Client: Here is the target, a lipoate--protein ligase from Thermoprotei, or possibly one domain of it: MHVLYSEKKMRKGLMRVKVETDEQRVIQSITITGDFFLLPEDALWKLEERLKGAKLERNEIIKKIEQVFEETGAIVVGSTPQEIAEVILEAREP

And here is the starting minibinder, 65 residues long: FEMVRRLEARAGQMSPQLRRFFEQVVERNRREAARGRGLSEDELRDVLREVFEAQGVDFEAFLAQ

Co-folded model of the target and the binder:
Amino acid sequence: MHVLYSEKKMRKGLMRVKVETDEQRVIQSITITGDFFLLPEDALWKLEERLKGAKLERNEIIKKIEQVFEETGAIVVGSTPQEIAEVILEAREP
Amino acid sequence: FEMVRRLEARAGQMSPQLRRFFEQVVERNRREAARGRGLSEDELRDVLREVFEAQGVDFEAFLAQ
């Protein structure tokens, strides 16, 4: 079990990410926090759930995030789904 | 804020999703303001402009009615 962290100051708020992966880099849990605006508010929980079981690699993370945004009509103020993916992909052990 | 009062008075002209997003922004800002961390009027205007324009609505034109 690896626990990885990232944080990034975005144009409209700070985003923090905690990712737990197994040895094969499969996400076991992910927590996304901060003072950014993601609308609708329940899209964040749906994103965290959708990312469970995903391999921590660029194409899969981006695809999962875009799916949630398409399904919910979500927007993230001052950022993009791609930027969220980058914050997740930059997560490292402390 | 007078801006928020004007927008609330026009909630019936918003699509259901725009209204939902608008209300969530305003409610969250009220909670943060109660903790001393609310947005300035200009900051809130910027957030709402992006929300409205993501829904295809010219925010300043909508507000100016």
């Amino acid at each position: 079990m690896h626990v990885l962290y990232s944080e990034k100051k975005m144009r409209k708020g700070l985003m923090r990410v905690k990712v737990e992966t197994d040895e094969q880099r499969v996400i076991q849990s992910i927590t996304i926090t901060g003072d950014f605006f993601l609308l609708p508010e329940d899209a964040l929980w749906k994103l965290e759930e959708r990312l469970k079981g995903a391999k921590l690699e660029r194409n899969e993370i981006i695809k999962k995030i875009e799916q949630v945004f398409e399904e919910t009509g979500a927007i993230v103020v001052g950022s993009t789904p791609q930027e969220i993916a980058e914050v997740i992909l930059e997560a490292r052990e402390p | 804020f007078e801006m928020v009062r004007r927008l609330e008075a026009r909630a019936g002209q918003m699509s259901p999703q725009l209204r939902r997003f608008f209300e969530q922004v305003v409610e969250r800002n009220r909670r943060e303001a109660a903790r001393g961390r609310g947005l300035s009027e200009d900051e809130l205007r910027d957030v709402l402009r992006e929300v409205f324009e993501a829904q295809g609505v010219d925010f300043e034109a909508f507000l100016a009615q």

Where do they meet?

Consultant: The binder's second and third helices lie across a mostly loop-built surface. There the target offers hydrophobic Phe37, Leu39, Pro40, Ile75 and Val77, alongside basic Arg11 and Lys12 and acidic Glu41 and Asp42. Every structure and outcome we discuss is predicted, not measured.

Client: Does Q55L disrupt the binder's association with the target?

Consultant: No, it is predicted to promote association, and this mutant becomes the parent, the design we build on. Neither glutamine nor leucine at this third-helix position touches the target steadily, so contacts don't explain the gain. Leucine may simply suit the helix better.

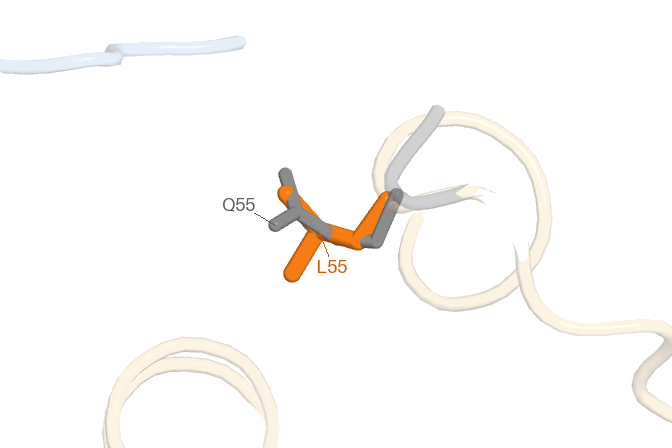
Q55L, with the old side chain gray and the new one orange; target residues, blue in these close-ups, are too distant to appear here. Here and below, any dashes link polar atoms that lie close in one sampled model; only those that persist from model to model count as bonds in the text.

Client: Does F21I improve or worsen binding?

Consultant: It worsens predicted binding sharply. Phe21, on the binder's second helix, rests against target Leu39, Pro40 and Ile75, and the shorter isoleucine misses Ile75. Binder Leu55 picks up that residue, but Val25 and Val51 lose hydrophobic contacts, suggesting that the ring supports the packing around it.

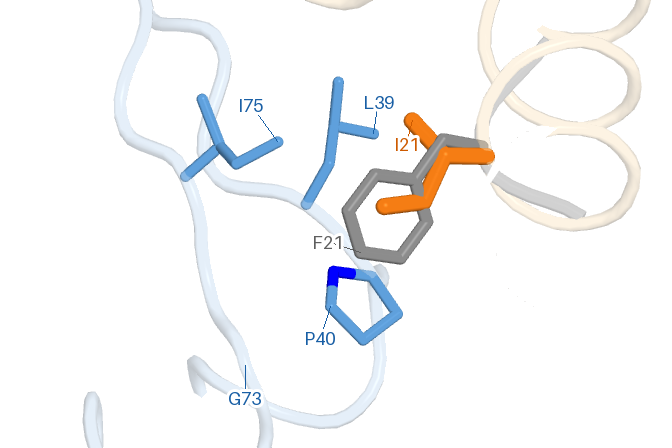
F21I beside target Leu39, Pro40, Gly73 and Ile75.

Client: Would swapping the parent for the Q24F mutant improve our hit?

Consultant: No, the prediction is a major setback. Gln24, also on the second helix, touches target Pro40 and Glu41 and hydrogen-bonds to the Glu41 backbone. Phenylalanine lies against target Leu39 and Glu41 but cannot make that bond, and the extra hydrophobic surface apparently doesn't compensate.

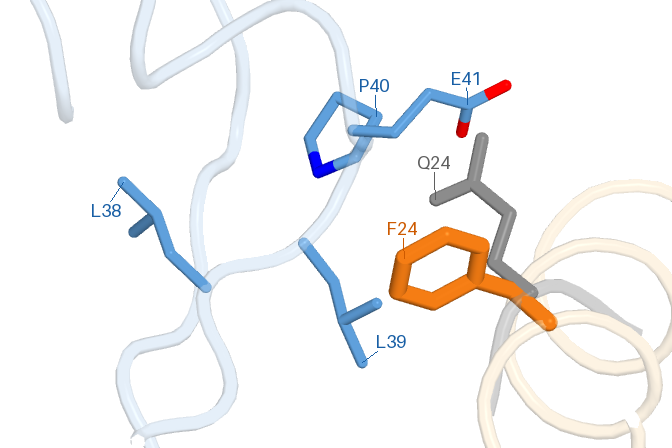
Q24F with target Leu38, Leu39, Pro40 and Glu41.

Client: Pick the word for F21W: stronger or weaker?

Consultant: Much weaker, as modelled. Tryptophan keeps phenylalanine's partners, and binder Arg28 even gains contacts. However, binder Arg20 and Gln24 come off target Pro40, and binder Glu50 loses its salt bridge to target Arg11. The larger ring may push the rest of the interface out of place.

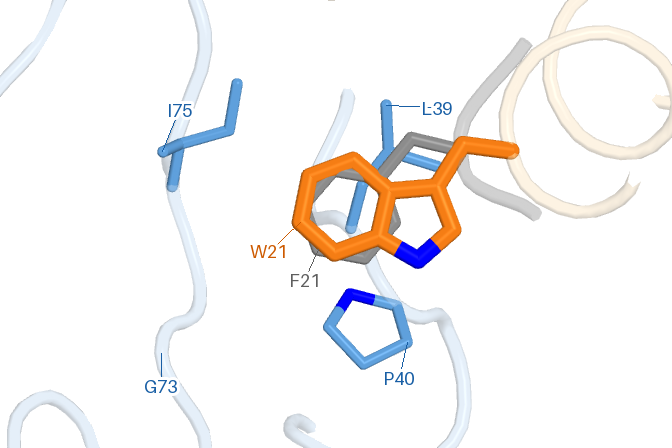
F21W against target Leu39, Pro40, Gly73 and Ile75.

Client: Would V51W tighten or loosen the grip?

Consultant: Loosen it greatly, by prediction. Val51, on the binder's third helix, nestles against target Leu39 and Ile75. The mutant has no reliable bound arrangement, so its contacts can't be read, but tryptophan is probably too bulky for the space.

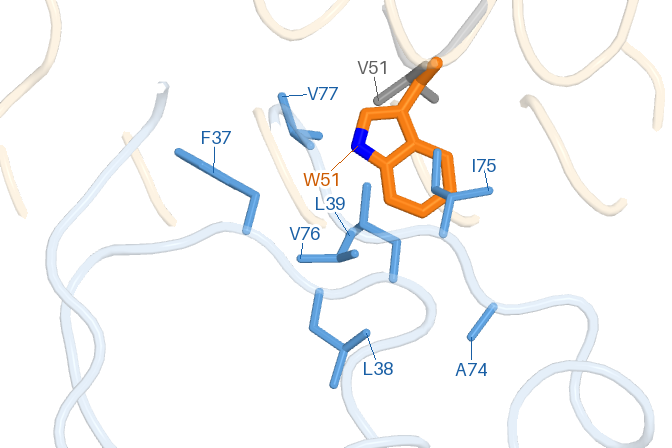
V51W laid onto the parent's pose, near target Phe37, Leu39, Ile75 and Val77.

Client: If the parent acquires Q24M, which way does binding move?

Consultant: Far downward, most likely, and the model cannot place this mutant with confidence. Methionine is flexible and close to glutamine in size, yet lacks the amide that bonds to the target's Glu41 backbone. Together with Q24F, that suggests polarity matters here.

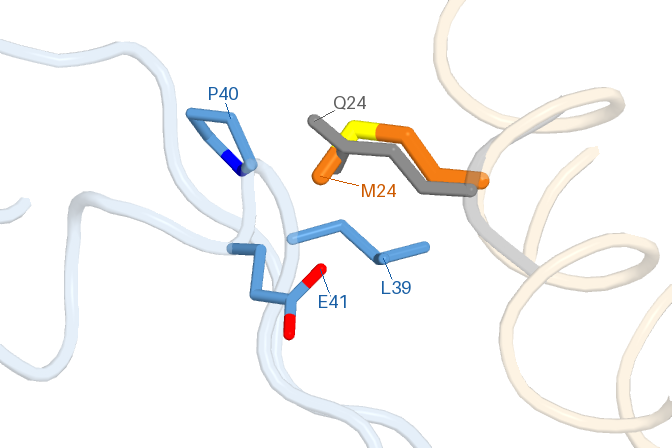
Q24M near target Leu39, Pro40 and Glu41.

Client: Does R28V disrupt association?

Consultant: Yes, severely in the prediction, leaving no trustworthy pose. From the second helix, binder Arg28 lies along target Phe37 and hydrogen-bonds to the backbone of Asp35 and Phe36. Valine has neither the length nor the hydrogen-bond donors, which plausibly accounts for the drop.

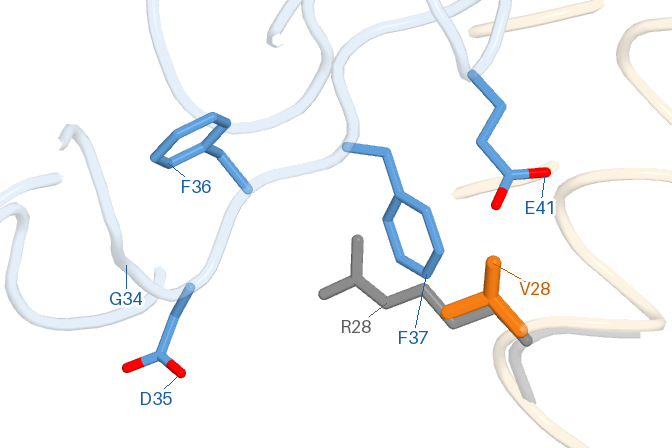
R28V with target Asp35, Phe36, Phe37 and Glu41.

Client: Does L39Y, in the binder's loop, help or hurt?

Consultant: It is predicted to hurt a great deal. The binder's Leu39 leans on target Phe37, and so does tyrosine. The only contact lost is between binder Gln24 and target Pro40, which hardly explains so large a fall.

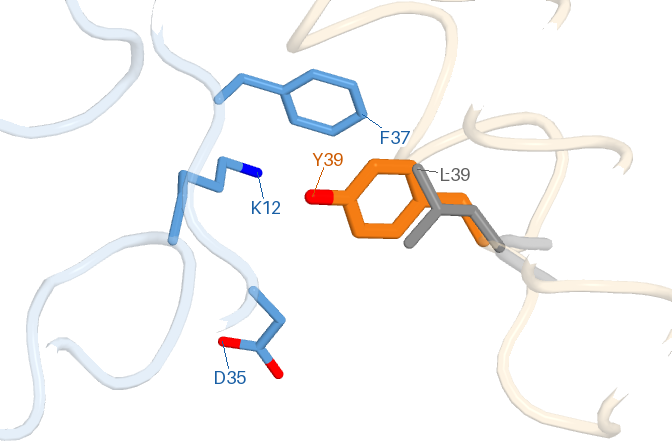
Binder mutation L39Y near target Lys12, Asp35 and Phe37.

Client: Would replacing the parent with the R20F mutant be an improvement?

Consultant: No, a large computed setback. Arg20, on the binder's second helix, rests on target Pro40 and forms a salt bridge with Asp42. Phenylalanine only grazes Pro40 and has no charge to offer Asp42, so it seems to fail at both jobs.

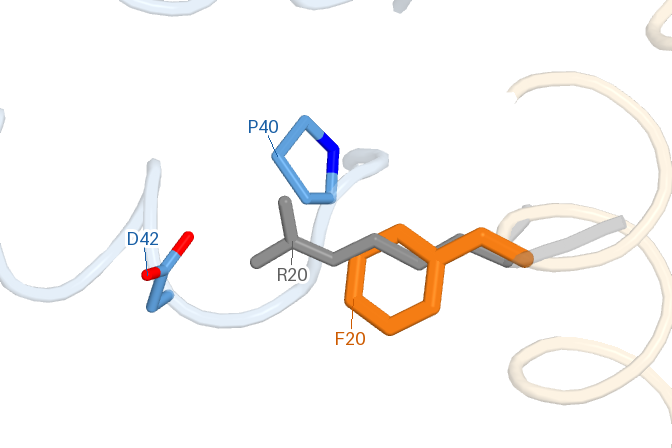
R20F beside target Pro40 and Asp42.

Client: Is the R28Y mutant stronger or weaker?

Consultant: Far weaker in the model, with no dependable placement. Tyrosine could in principle stack on target Phe37, but its rigid ring and hydroxyl seem a poor substitute for arginine's flexible reach to the Asp35 and Phe36 backbone.

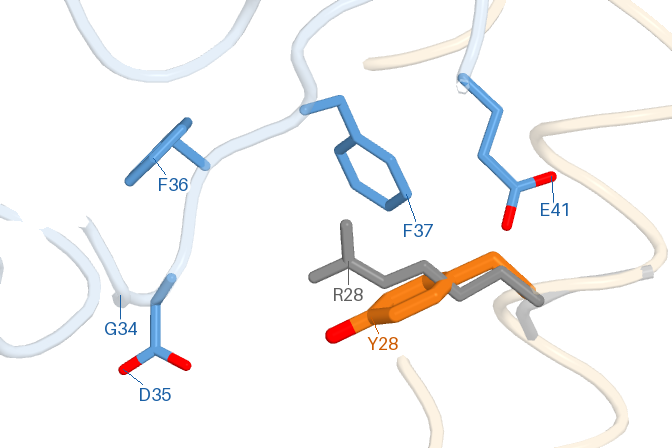
R28Y near target Asp35, Phe36, Phe37 and Glu41.

Client: Would F21L tighten or loosen the hold?

Consultant: Loosen it substantially, the prediction says. Leucine keeps target Pro40 but loses Leu39 and Ile75, while binder Arg20, Gln24 and Val51 also shed contacts. As with isoleucine, being hydrophobic appears insufficient without the ring's span.

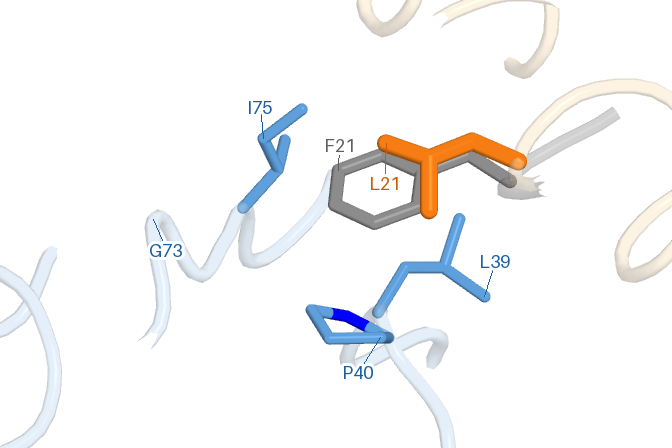
F21L with target Leu39, Pro40, Gly73 and Ile75.

Client: Suppose the parent gains R28I. Where does binding go?

Consultant: Steeply downward, as predicted by the model. Isoleucine touches target Phe37 and Glu41, but arginine's backbone hydrogen bonds vanish, as does the one from binder Glu50 to target Gly78. Covering Phe37 therefore looks like only part of arginine's job.

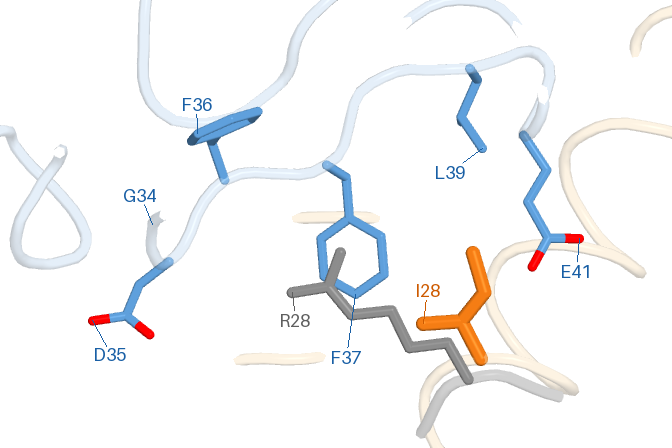
R28I among target Asp35, Phe36, Phe37, Leu39 and Glu41.

Client: Does E50D interfere with association?

Consultant: Yes, predicted association falls, plainly though less drastically. Glu50, on the binder's third helix, pairs with target Arg11, touches Val77 and hydrogen-bonds to the Gly78 backbone. Aspartate keeps Arg11 and Val77 and adds a salt bridge to Lys12, but is a carbon shorter and loses Gly78. That backbone bond may be worth more than the extra charge pair.

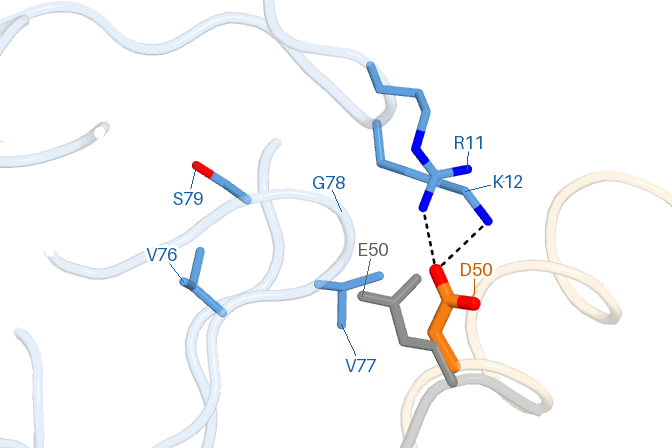
E50D with target Arg11, Lys12, Val77 and Gly78.

Client: Can you tell me whether F21Y improves or worsens binding to the target?

Consultant: It improves computed binding, and this mutant becomes the parent, keeping Leu55. Tyrosine preserves the ring's packing on target Leu39, Pro40 and Ile75, while its hydroxyl hydrogen-bonds to the backbone of Thr72 and Gly73. Binder Leu55 replaces Val51 against Ile75, and Gln24 leaves Pro40. Similar shifts occur in weaker mutants, so the new hydrogen bonding is the likelier cause.

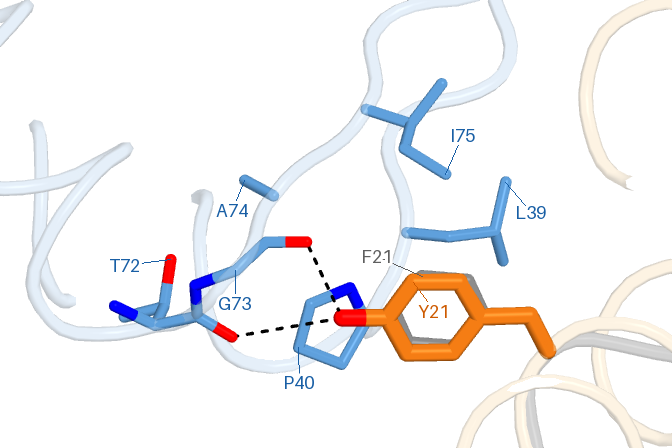
F21Y beside target Leu39, Pro40, Thr72, Gly73 and Ile75.

Client: Would trading this parent for its E27R mutant advance our hit?

Consultant: No, it is predicted to be a lateral change, so the parent stays. Glu27, on the binder's second helix, has no lasting target contact. Arginine just brushes target Glu41, while binder Arg31 loses its salt bridge to that residue, perhaps offsetting any benefit.

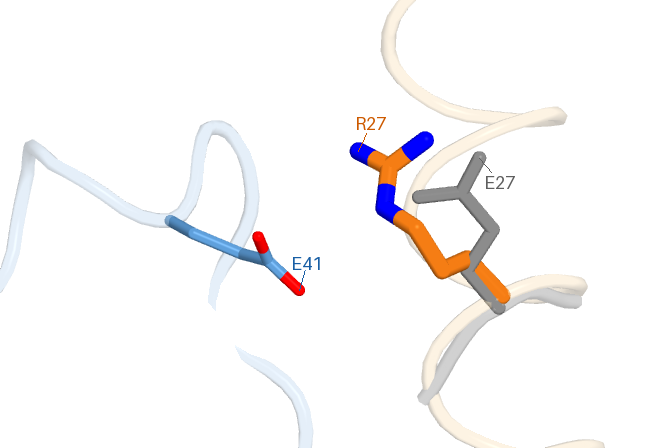
E27R near target Glu41.

Client: And F1P: stronger or weaker?

Consultant: Stronger in the prediction, and it is kept. Neither residue at the binder's N-terminus makes steady contact with the target, so the interface offers no explanation. Proline might favor the start of the first helix, but that is conjecture.

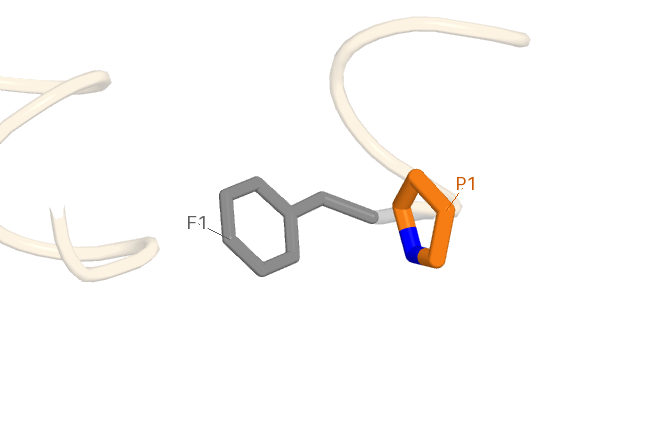
F1P, with no target residue near enough to draw.

Client: Which design is best overall?

Consultant: The one carrying Q55L, F21Y and F1P. Its predicted binding is far better than the starting design's, with a confidently modelled interface: PEMVRRLEARAGQMSPQLRRYFEQVVERNRREAARGRGLSEDELRDVLREVFEALGVDFEAFLAQ

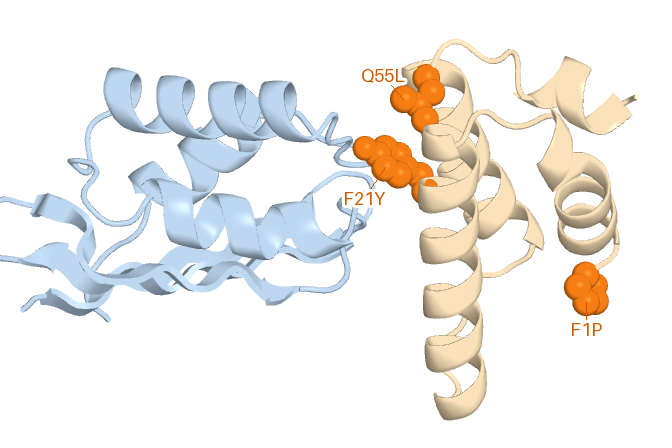
The final complex, target pale blue and binder pale orange, with side chains that differ from the start as orange spheres.

Client: So what does this target want from a binder?

Consultant: The predictions favor close-fitting hydrophobic packing combined with hydrogen bonds to the target's backbone. Binder position 21 does best with tyrosine, which spans target Leu39, Pro40 and Ile75 and reaches Thr72 and Gly73. Binder Gln24, Arg28 and Glu50 supply the other backbone bonds, to target Glu41, Asp35 and Phe36, and Gly78, respectively.

Modest aliphatic side chains, the binder's Val25, Leu39, Val47, Ala54 and Leu55, cover the target's hydrophobic patch. Around it, binder Arg20 and Arg31 meet target Asp42 and Glu41, while binder Asp46 and Glu50 meet target Lys12 and Arg11. Several of these positions are never mutated, so their roles rest on modelled contacts alone.

On the binder, the predictions argue against aliphatic side chains or tryptophan at 21, bulky aromatics at 39 or 51, and shortening Glu50. They also disfavor trading Arg20, Gln24 or Arg28 for hydrophobic or aromatic residues, which give up the polar partnerships this site appears to need.